# Edits to a minibinder against a Cryobacterium HIT domain-containing protein

The target is a HIT domain-containing protein from Cryobacterium.

Target sequence: MCHRVVTTLVVPKQHVKYLWDLHPDMAACLGVGLQRVARRLEDRLQPDGLTLFQSNRSAGWQTVFHAHFHLVPRSESDELVPSWTKRDGDYED

Starting binder sequence: GPEDEADAELLRRLAERFGFSPEELADEEEPEPPTVEVDDRGLPSIVIFVTYGRGARRALLAARRRSRDPIFARTALELLLEALRVAKALRAAQ

Predicted structure:
């Protein structure tokens, strides 16, 4: 069975590591961009859900130190869970 | 060319760091990881990367080139690999 997965990043060209370093004009621009991408994903995919996330510093799960926003279409059947819902013993292998 | 080989070597090093094997990034029949810069009538300061499938080496390098901003050279590959890690986790979750 073929599973197609779509993931989307919205990224400012301004190089800053963290959300709080964005110039306010850039932050506003990103808000509009995120809304339009979310609308496009809804129109094209009609996903069961849509997860938007952004991470800052390693404790916040950041691994690439240029601010970026993920938009991830979700389905009811996927079992992806946020880190704060994992229990010890659910990690394998 | 030489820039192509430099990009391929950079991808190889970054992919290893992100936990991808060469087999996981091997080229596939469905090369649909576009780089899309959304020009929403005045949002030229934003780059949008859309990934479709499992991510192929050739498609990743093409997407990096489409960013057209040299300051994004390493960062674009890192961001695309991060997006592929999310996609891999989602595929594993079914």
């Amino acid at each position: 069975m073929c599973h197609r997965v779509v993931t989307t990043l919205v990224v400012p060209k301004q190089h800053v590591k963290y959300l709080w370093d964005l110039h306010p004009d850039m932050a506003a621009c990103l808000g509009v961009g995120l809304q339009r991408v979310a609308r496009r994903l809804e129109d094209r995919l009609q996903p069961d859900g849509l997860t938007l996330f952004q991470s800052n510093r390693s404790a916040g799960w950041q691994t690439v130190f240029h601010a970026h926003f993920h938009l991830v279409p979700r389905s009811e059947s996927d079992e992806l869970v946020p880190s704060w819902t994992k229990r010890d013993g659910d990690y394998e292998d | 060319g030489p820039e192509d080989e430099a990009d391929a070597e950079l991808l190889r090093r970054l992919a290893e760091r992100f936990g991808f094997s060469p087999e996981e990034l091997a080229d596939e029949e469905e090369p649909e990881p576009p780089t899309v810069e959304v020009d929403d009538r005045g949002l030229p300061s934003i780059v949008i990367f859309v990934t479709y499938g499992r991510g192929a080496r050739r498609a990743l390098l093409a997407a990096r080139r489409r960013s057209r901003d040299p300051i994004f050279a390493r960062t674009a590959l890192e961001l695309l690999l991060e997006a592929l890690r999310v996609a891999k986790a989602l595929r594993a979750a079914q």

All structures here are computer models, and effects on binding are predicted from them rather than measured.

Design 1. The edits A83K and L90A fall in the binder's third helix, where A83 rests against target L9 and L90 against target V5, D78 and L80. Predicted binding is reduced. K83 reaches target T8 and L9, but A90 only grazes L80. Lost hydrophobic packing or a poorly accommodated lysine could be responsible, and the starting design remains the baseline.

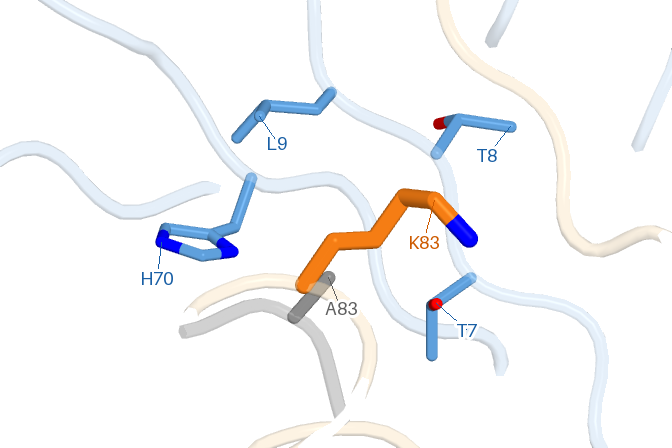
A83K near target T7, T8, L9 and H70, with the old side chain in gray, the new one in orange and target residues in blue. In every panel, a dashed line is a polar contact in that particular model; some don't hold up in repeat predictions, and the text doesn't count them.

Design 2. I46L alters a binder strand residue lying against target helix residues C29 and L30, while L79S replaces a third-helix leucine touching target V11, V64 and H68. The pair scores below the baseline. L46 keeps its partners and adds target P12. S79 touches target L9 and hydrogen-bonds to H68 but leaves both valines, suggesting that a small polar group substitutes poorly for leucine.

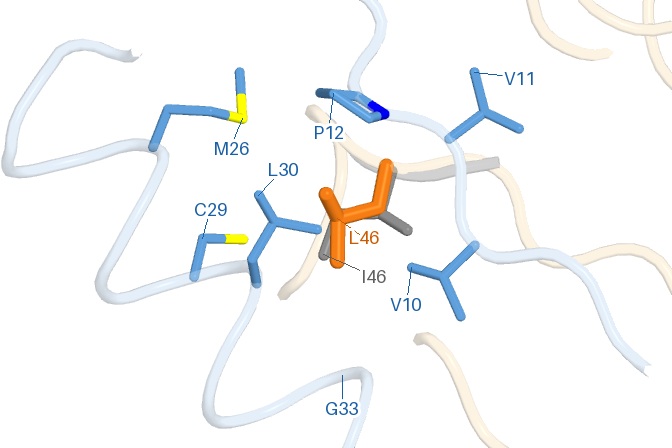
I46L beside target P12, C29 and L30.

Design 3. E30Q changes a binder loop residue with no persistent target contact, and R85H replaces a third-helix arginine that hydrogen-bonds to target T63. The result is a predicted loss. Neither new residue holds a contact, and histidine may be too short to reach T63.

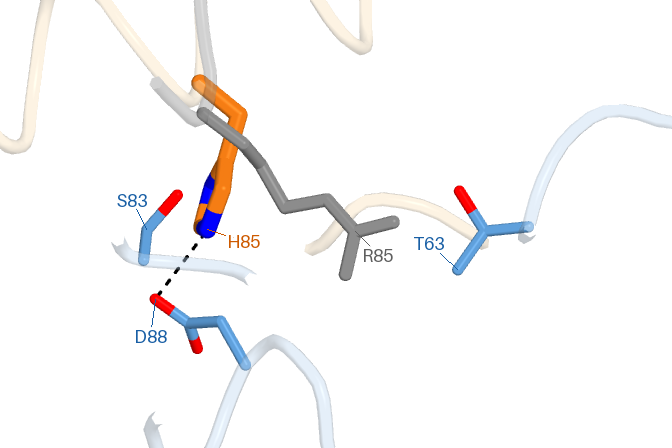
R85H with target T63, S83 and D88.

Design 4. E37D shortens a residue in the binder's first strand that has no stable partner. E82P replaces a third-helix glutamate that hydrogen-bonds to target T63 and touches V64. Predicted affinity decreases. D37 makes a backbone hydrogen bond with target R40, and P82 contacts target V64 and H68. Proline gives up the bond to T63 and tends to distort helices, either of which could contribute.

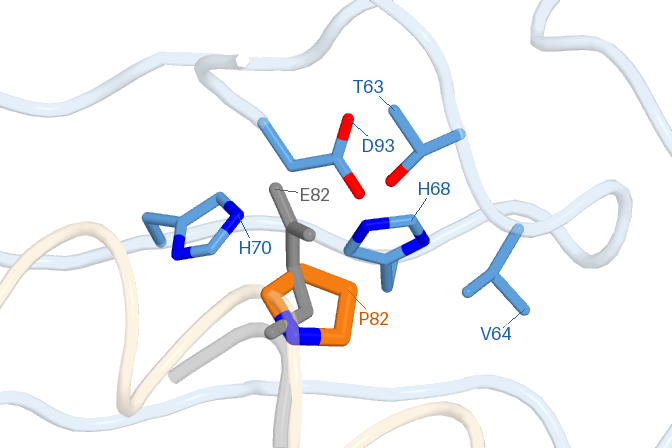
E82P near target T63, V64, H68 and H70.

Design 5. T35A affects a first-strand residue without lasting target contacts. S45F lies in the binder's second strand, where serine touches target M26 and pairs with the backbone of K13. Predicted binding is improved, and this design becomes the baseline. A35 remains unengaged, while F45 lies against target V10, C29, L30 and G33. The strand pairing shifts by one residue, so binder P44 now pairs with target K13 and binder I46 with target V11. The ring plausibly fills the hydrophobic space between the target's strand and helix, though S45F is not tested alone.

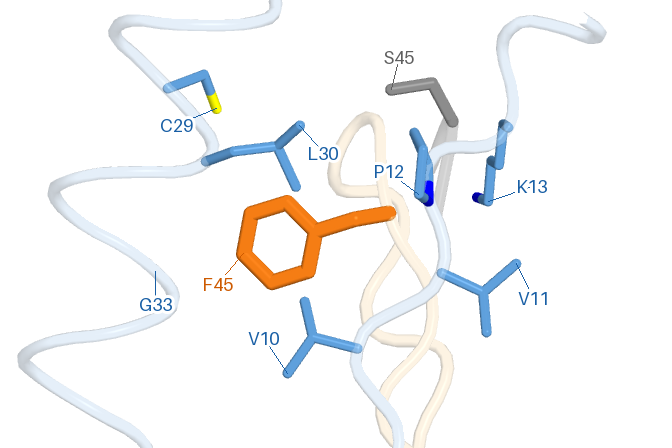
S45F among target V10, C29, L30 and G33, with the old binder superimposed on the new pose.

Design 6. G42S changes a binder loop glycine that skims target K13, and T51V changes a second-strand threonine touching target R4. Together they score below the baseline. S42 has no regular partner, V51 still touches R4, and the salt bridges from binder D39 to target R40 and binder D40 to target K13 disappear. The loop may need glycine's flexibility, or position 51 may prefer a polar group.

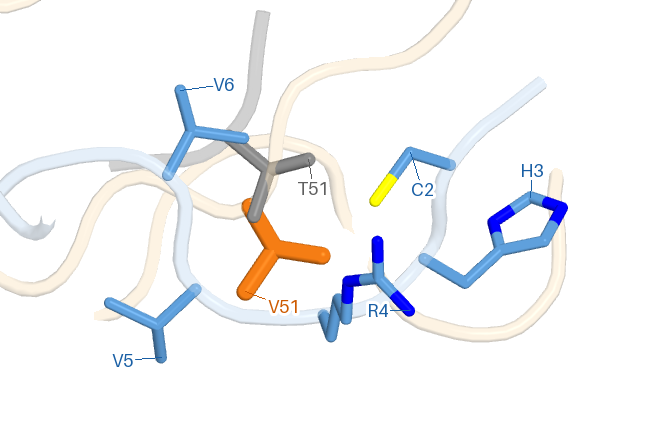
T51V beside target R4, V5 and V6.

Design 7. P44R replaces the binder loop proline that pairs with target K13 and contacts M26 and C29. A89F enlarges a third-helix residue in marginal contact with target L80. The predicted loss is large. R44 retains the pairing and M26 and forms a salt bridge with target D25, but leaves C29, while F89 remains marginal. The salt bridges of binder D39 and D40 are again absent. Proline may help shape this loop, although the added ring could also be at fault.

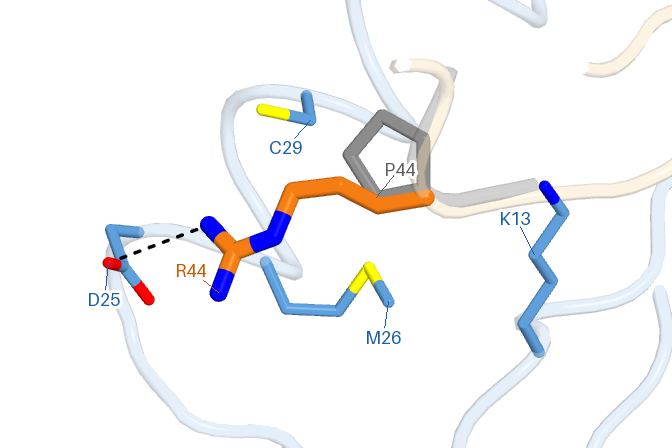
P44R with target K13, D25, M26 and C29.

Design 8. The single edit T51P returns to the threonine against target R4. Predicted binding is reduced. P51 keeps that contact, but neighboring binder Y52 loses its backbone pairing with target V5, and binder L90 and R91 also leave V5. Proline may suit this strand poorly, although the same contacts vanish in designs that retain threonine.

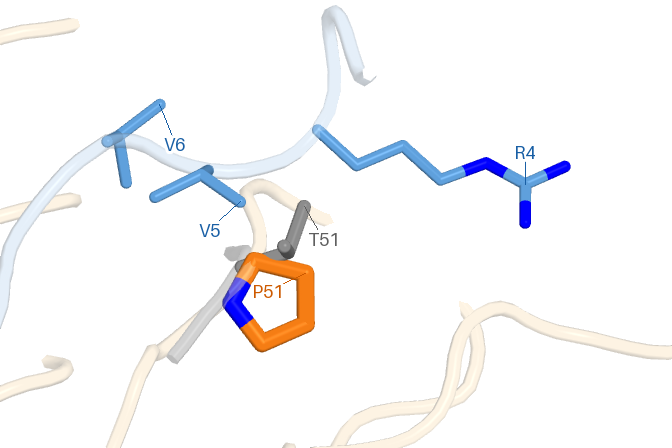
T51P next to target R4, V5 and V6.

Design 9. L43F changes a binder loop residue with a backbone hydrogen bond to target K13. F45Y adds a hydroxyl to the ring lying against target V10, C29, L30 and G33. Predicted affinity decreases. F43 keeps the hydrogen bond, and Y45 keeps its partners except C29. A hydroxyl may be unwelcome in this nonpolar site, but its effect cannot be separated from that of L43F.

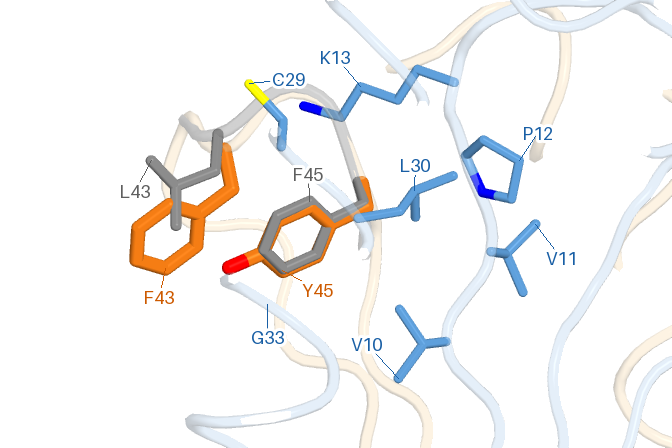
F45Y and L43F near target V10, K13, C29, L30 and G33.

Design 10. E78Q and L79N are adjacent in the third helix, where E78 touches target V64 and L79 touches target V11, V64 and H68. The design scores far below the baseline. Q78 keeps its contact, whereas N79 trades its packing for a hydrogen bond to H68. As with serine in design 2, a polar residue here accompanies a predicted loss, pointing to a need for hydrophobic bulk.

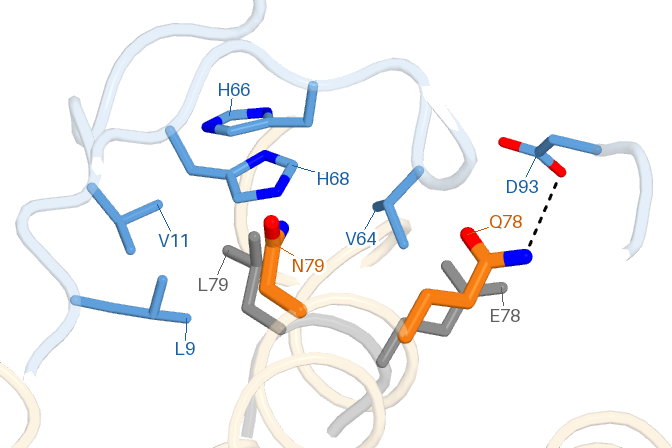
L79N and E78Q near target V11, V64 and H68.

Design 11. A83G removes the methyl group against target L9, and L90I reshapes the side chain against target V5, D78 and L80. Predicted binding is essentially unchanged, and the baseline is kept. G83 only brushes target T7 and L9, while I90 moves onto target V6 and V72. Unlike alanine in design 1, isoleucine preserves nonpolar bulk, which may explain the tolerance.

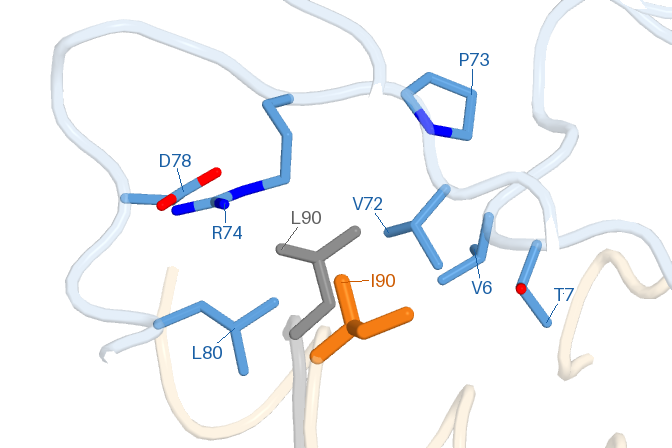
L90I with target V6, V72, D78 and L80.

Design 12. V50M changes a second-strand residue whose backbone pairs with target T7. It brings a predicted gain and is carried into the baseline. M50 keeps the pairing without a new contact of its own. Elsewhere, binder L79 reaches target L9, binder Y52 hydrogen-bonds to target R4, and binder E37 replaces D39 in the salt bridge to target R40. The benefit may come indirectly from a small adjustment in pose.

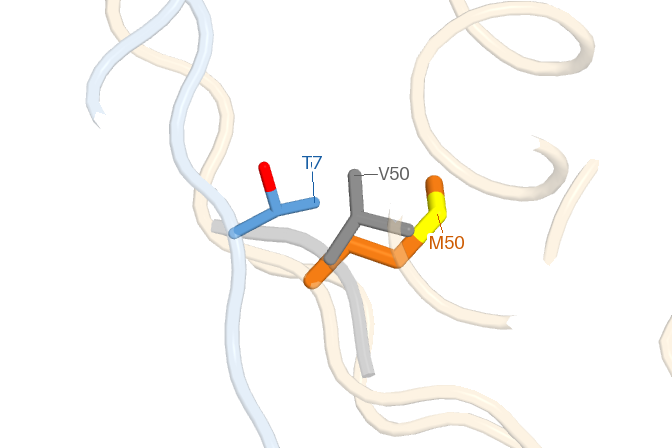
V50M beside target T7.

Design 13. I46E and F49L both lie in the second strand. I46 pairs with target V11 and leans on K13, and F49 contacts target V6 and L41. Predicted affinity decreases sharply. E46 keeps its contacts but forms no salt bridge with K13, and L49 loses L41. Binder I48 also stops packing against target L9, and the salt bridges of binder E37 and D40 are lost. Added charge and a smaller side chain may both weaken packing along the strand.

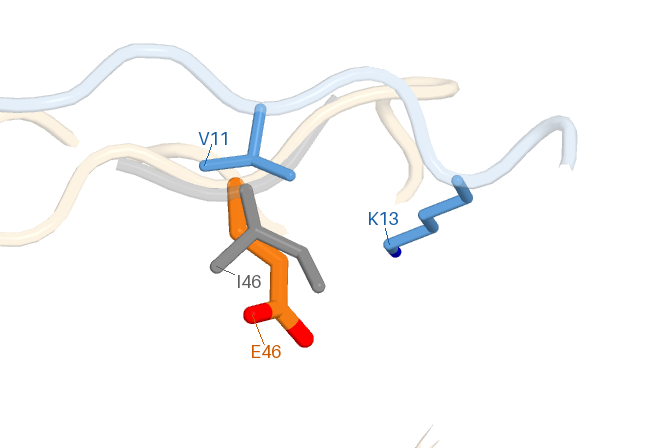
I46E beside target V11 and K13.

Design 14. V86I enlarges a third-helix valine that lies only loosely against target T7, H70 and V72. It scores below the baseline. I86 packs against target F53, H70 and V72, but binder F18 leaves target V64, and binder P33 and Y52 lose hydrogen bonds to target R4. The extra bulk may tighten local packing at the expense of the overall fit.

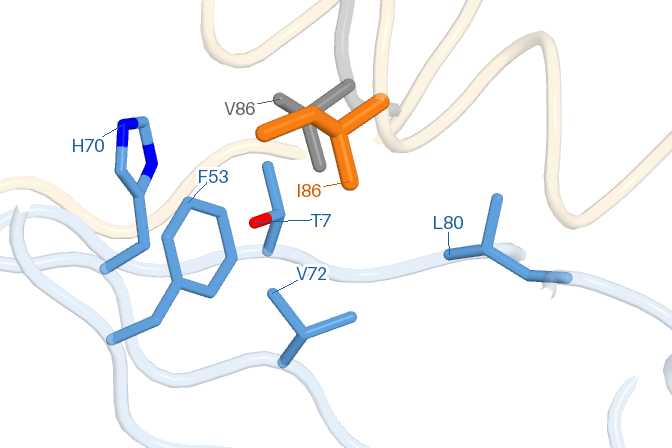
V86I among target T7, F53, H70 and V72.

Design 15. E9A changes a first-helix glutamate with no sustained target contact. A large predicted loss follows. A9 is equally unengaged, while binder P33 and Y52 lose their bonds to target R4 and binder L79 leaves target L9. The contacts do not explain how this distant edit has so large an effect.

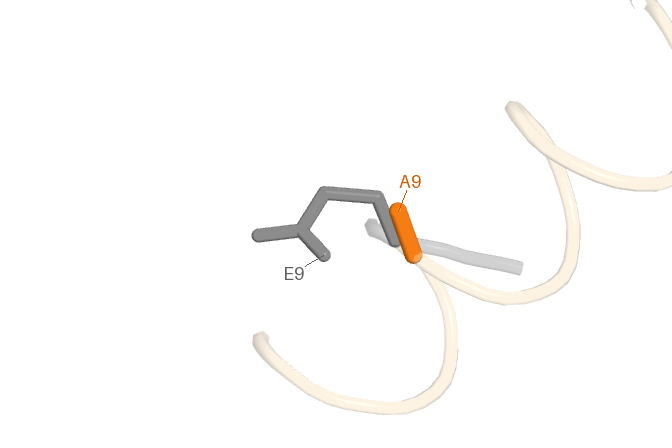
E9A, with no target residue near enough to draw.

Design 16. Q94F replaces the binder's C-terminal glutamine, which touches target V5. Predicted binding is strongly reduced. F94 lies against target D78 instead, and the bonds from binder P33 and Y52 to target R4 disappear, as does the salt bridge of binder D40. An aromatic ring may be a poor match for this acidic loop, though that hardly accounts for the size of the loss.

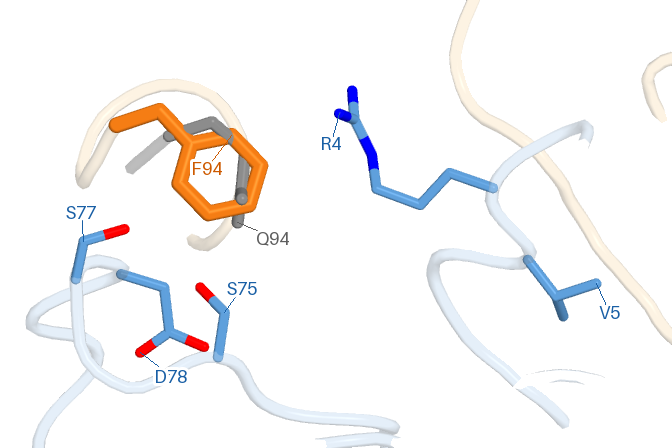
Q94F near target V5, S75, S77 and D78.

Design 17. S67L changes a second-helix residue with no regular target partner, and P70S changes a binder loop proline that grazes target H15. Predicted affinity increases, making this the new baseline. L67 stays out of contact, while S70 touches target K13. Binder E32 gains a salt bridge with target R4, although binder E37 loses its bridge to target R40. A more flexible loop or leucine's preference for helices could be helping.

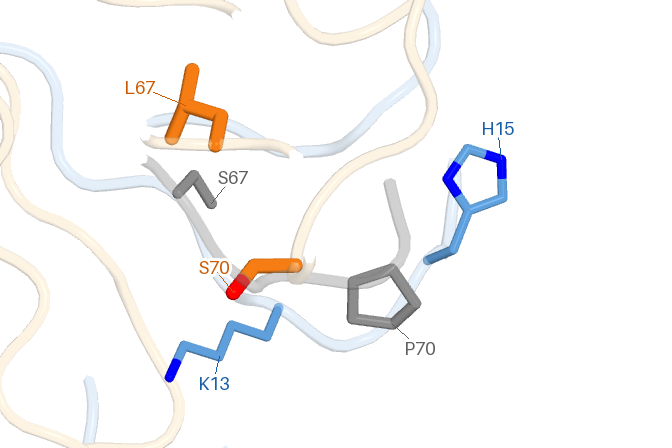
P70S and S67L with target K13 and H15.

Design 18. R74E reverses the charge of a third-helix residue that has no stable target contact. Predicted binding is about the same, and the edit is not retained. E74 also finds no partner. Binder E32 loses its salt bridge to target R4, while binder R17 and Q94 gain hydrogen bonds to target T63 and S75, respectively. These changes may offset each other.

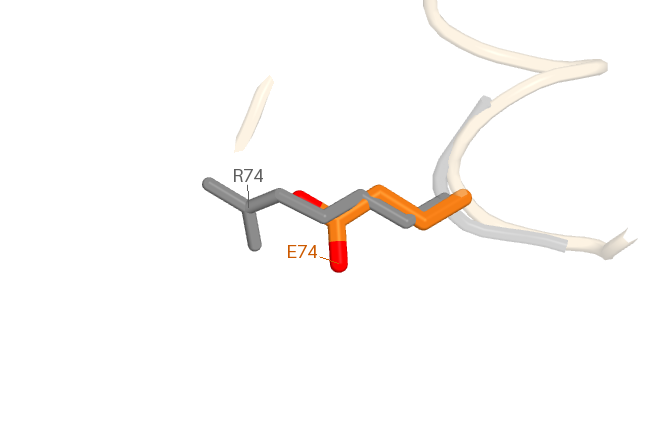
R74E, with no target residue within drawing range.

Design 17 is the best overall, carrying T35A, S45F, V50M, S67L and P70S. Its predicted binding is far better than that of the starting design, and its interface is modelled with confidence.

Final binder sequence: GPEDEADAELLRRLAERFGFSPEELADEEEPEPPAVEVDDRGLPFIVIFMTYGRGARRALLAARRRLRDSIFARTALELLLEALRVAKALRAAQ

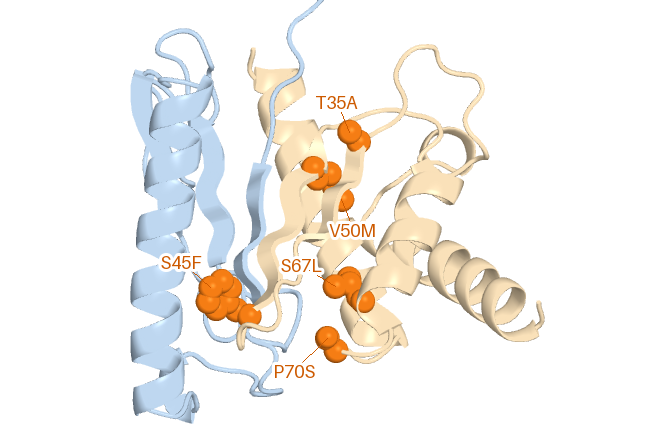
The final complex, with the target in pale blue, the binder in pale orange and side chains that differ from the start as orange spheres.

The predictions favor a binder that lays a strand along the target's own, with binder P44, I46, I48 and M50 pairing with the backbones of target K13, V11, L9 and T7. On this strand they favor phenylalanine at 45 against target V10, C29, L30 and G33, methionine over valine at 50, and retention of the hydrophobic I46 and F49. At its flanks, acidic binder residues E32 and D40 meet target R4 and K13.

The binder's third helix supplies the other main surface. The predictions favor leucine at 79 against target L9, V11, V64 and H68, a small residue at 83, valine over isoleucine at 86, and leucine or isoleucine at 90. Binder E82 and R85 provide long polar side chains that hydrogen-bond to target T63.

The predictions disfavor proline at 51, phenylalanine at 94 and alanine at 9, the last despite its distance from the target. Paired edits also argue, less directly, against polar residues at 45, 46 or 79, proline at 82, and replacing P44. A new hydrogen bond or salt bridge that costs hydrophobic packing is generally a poor trade in these models.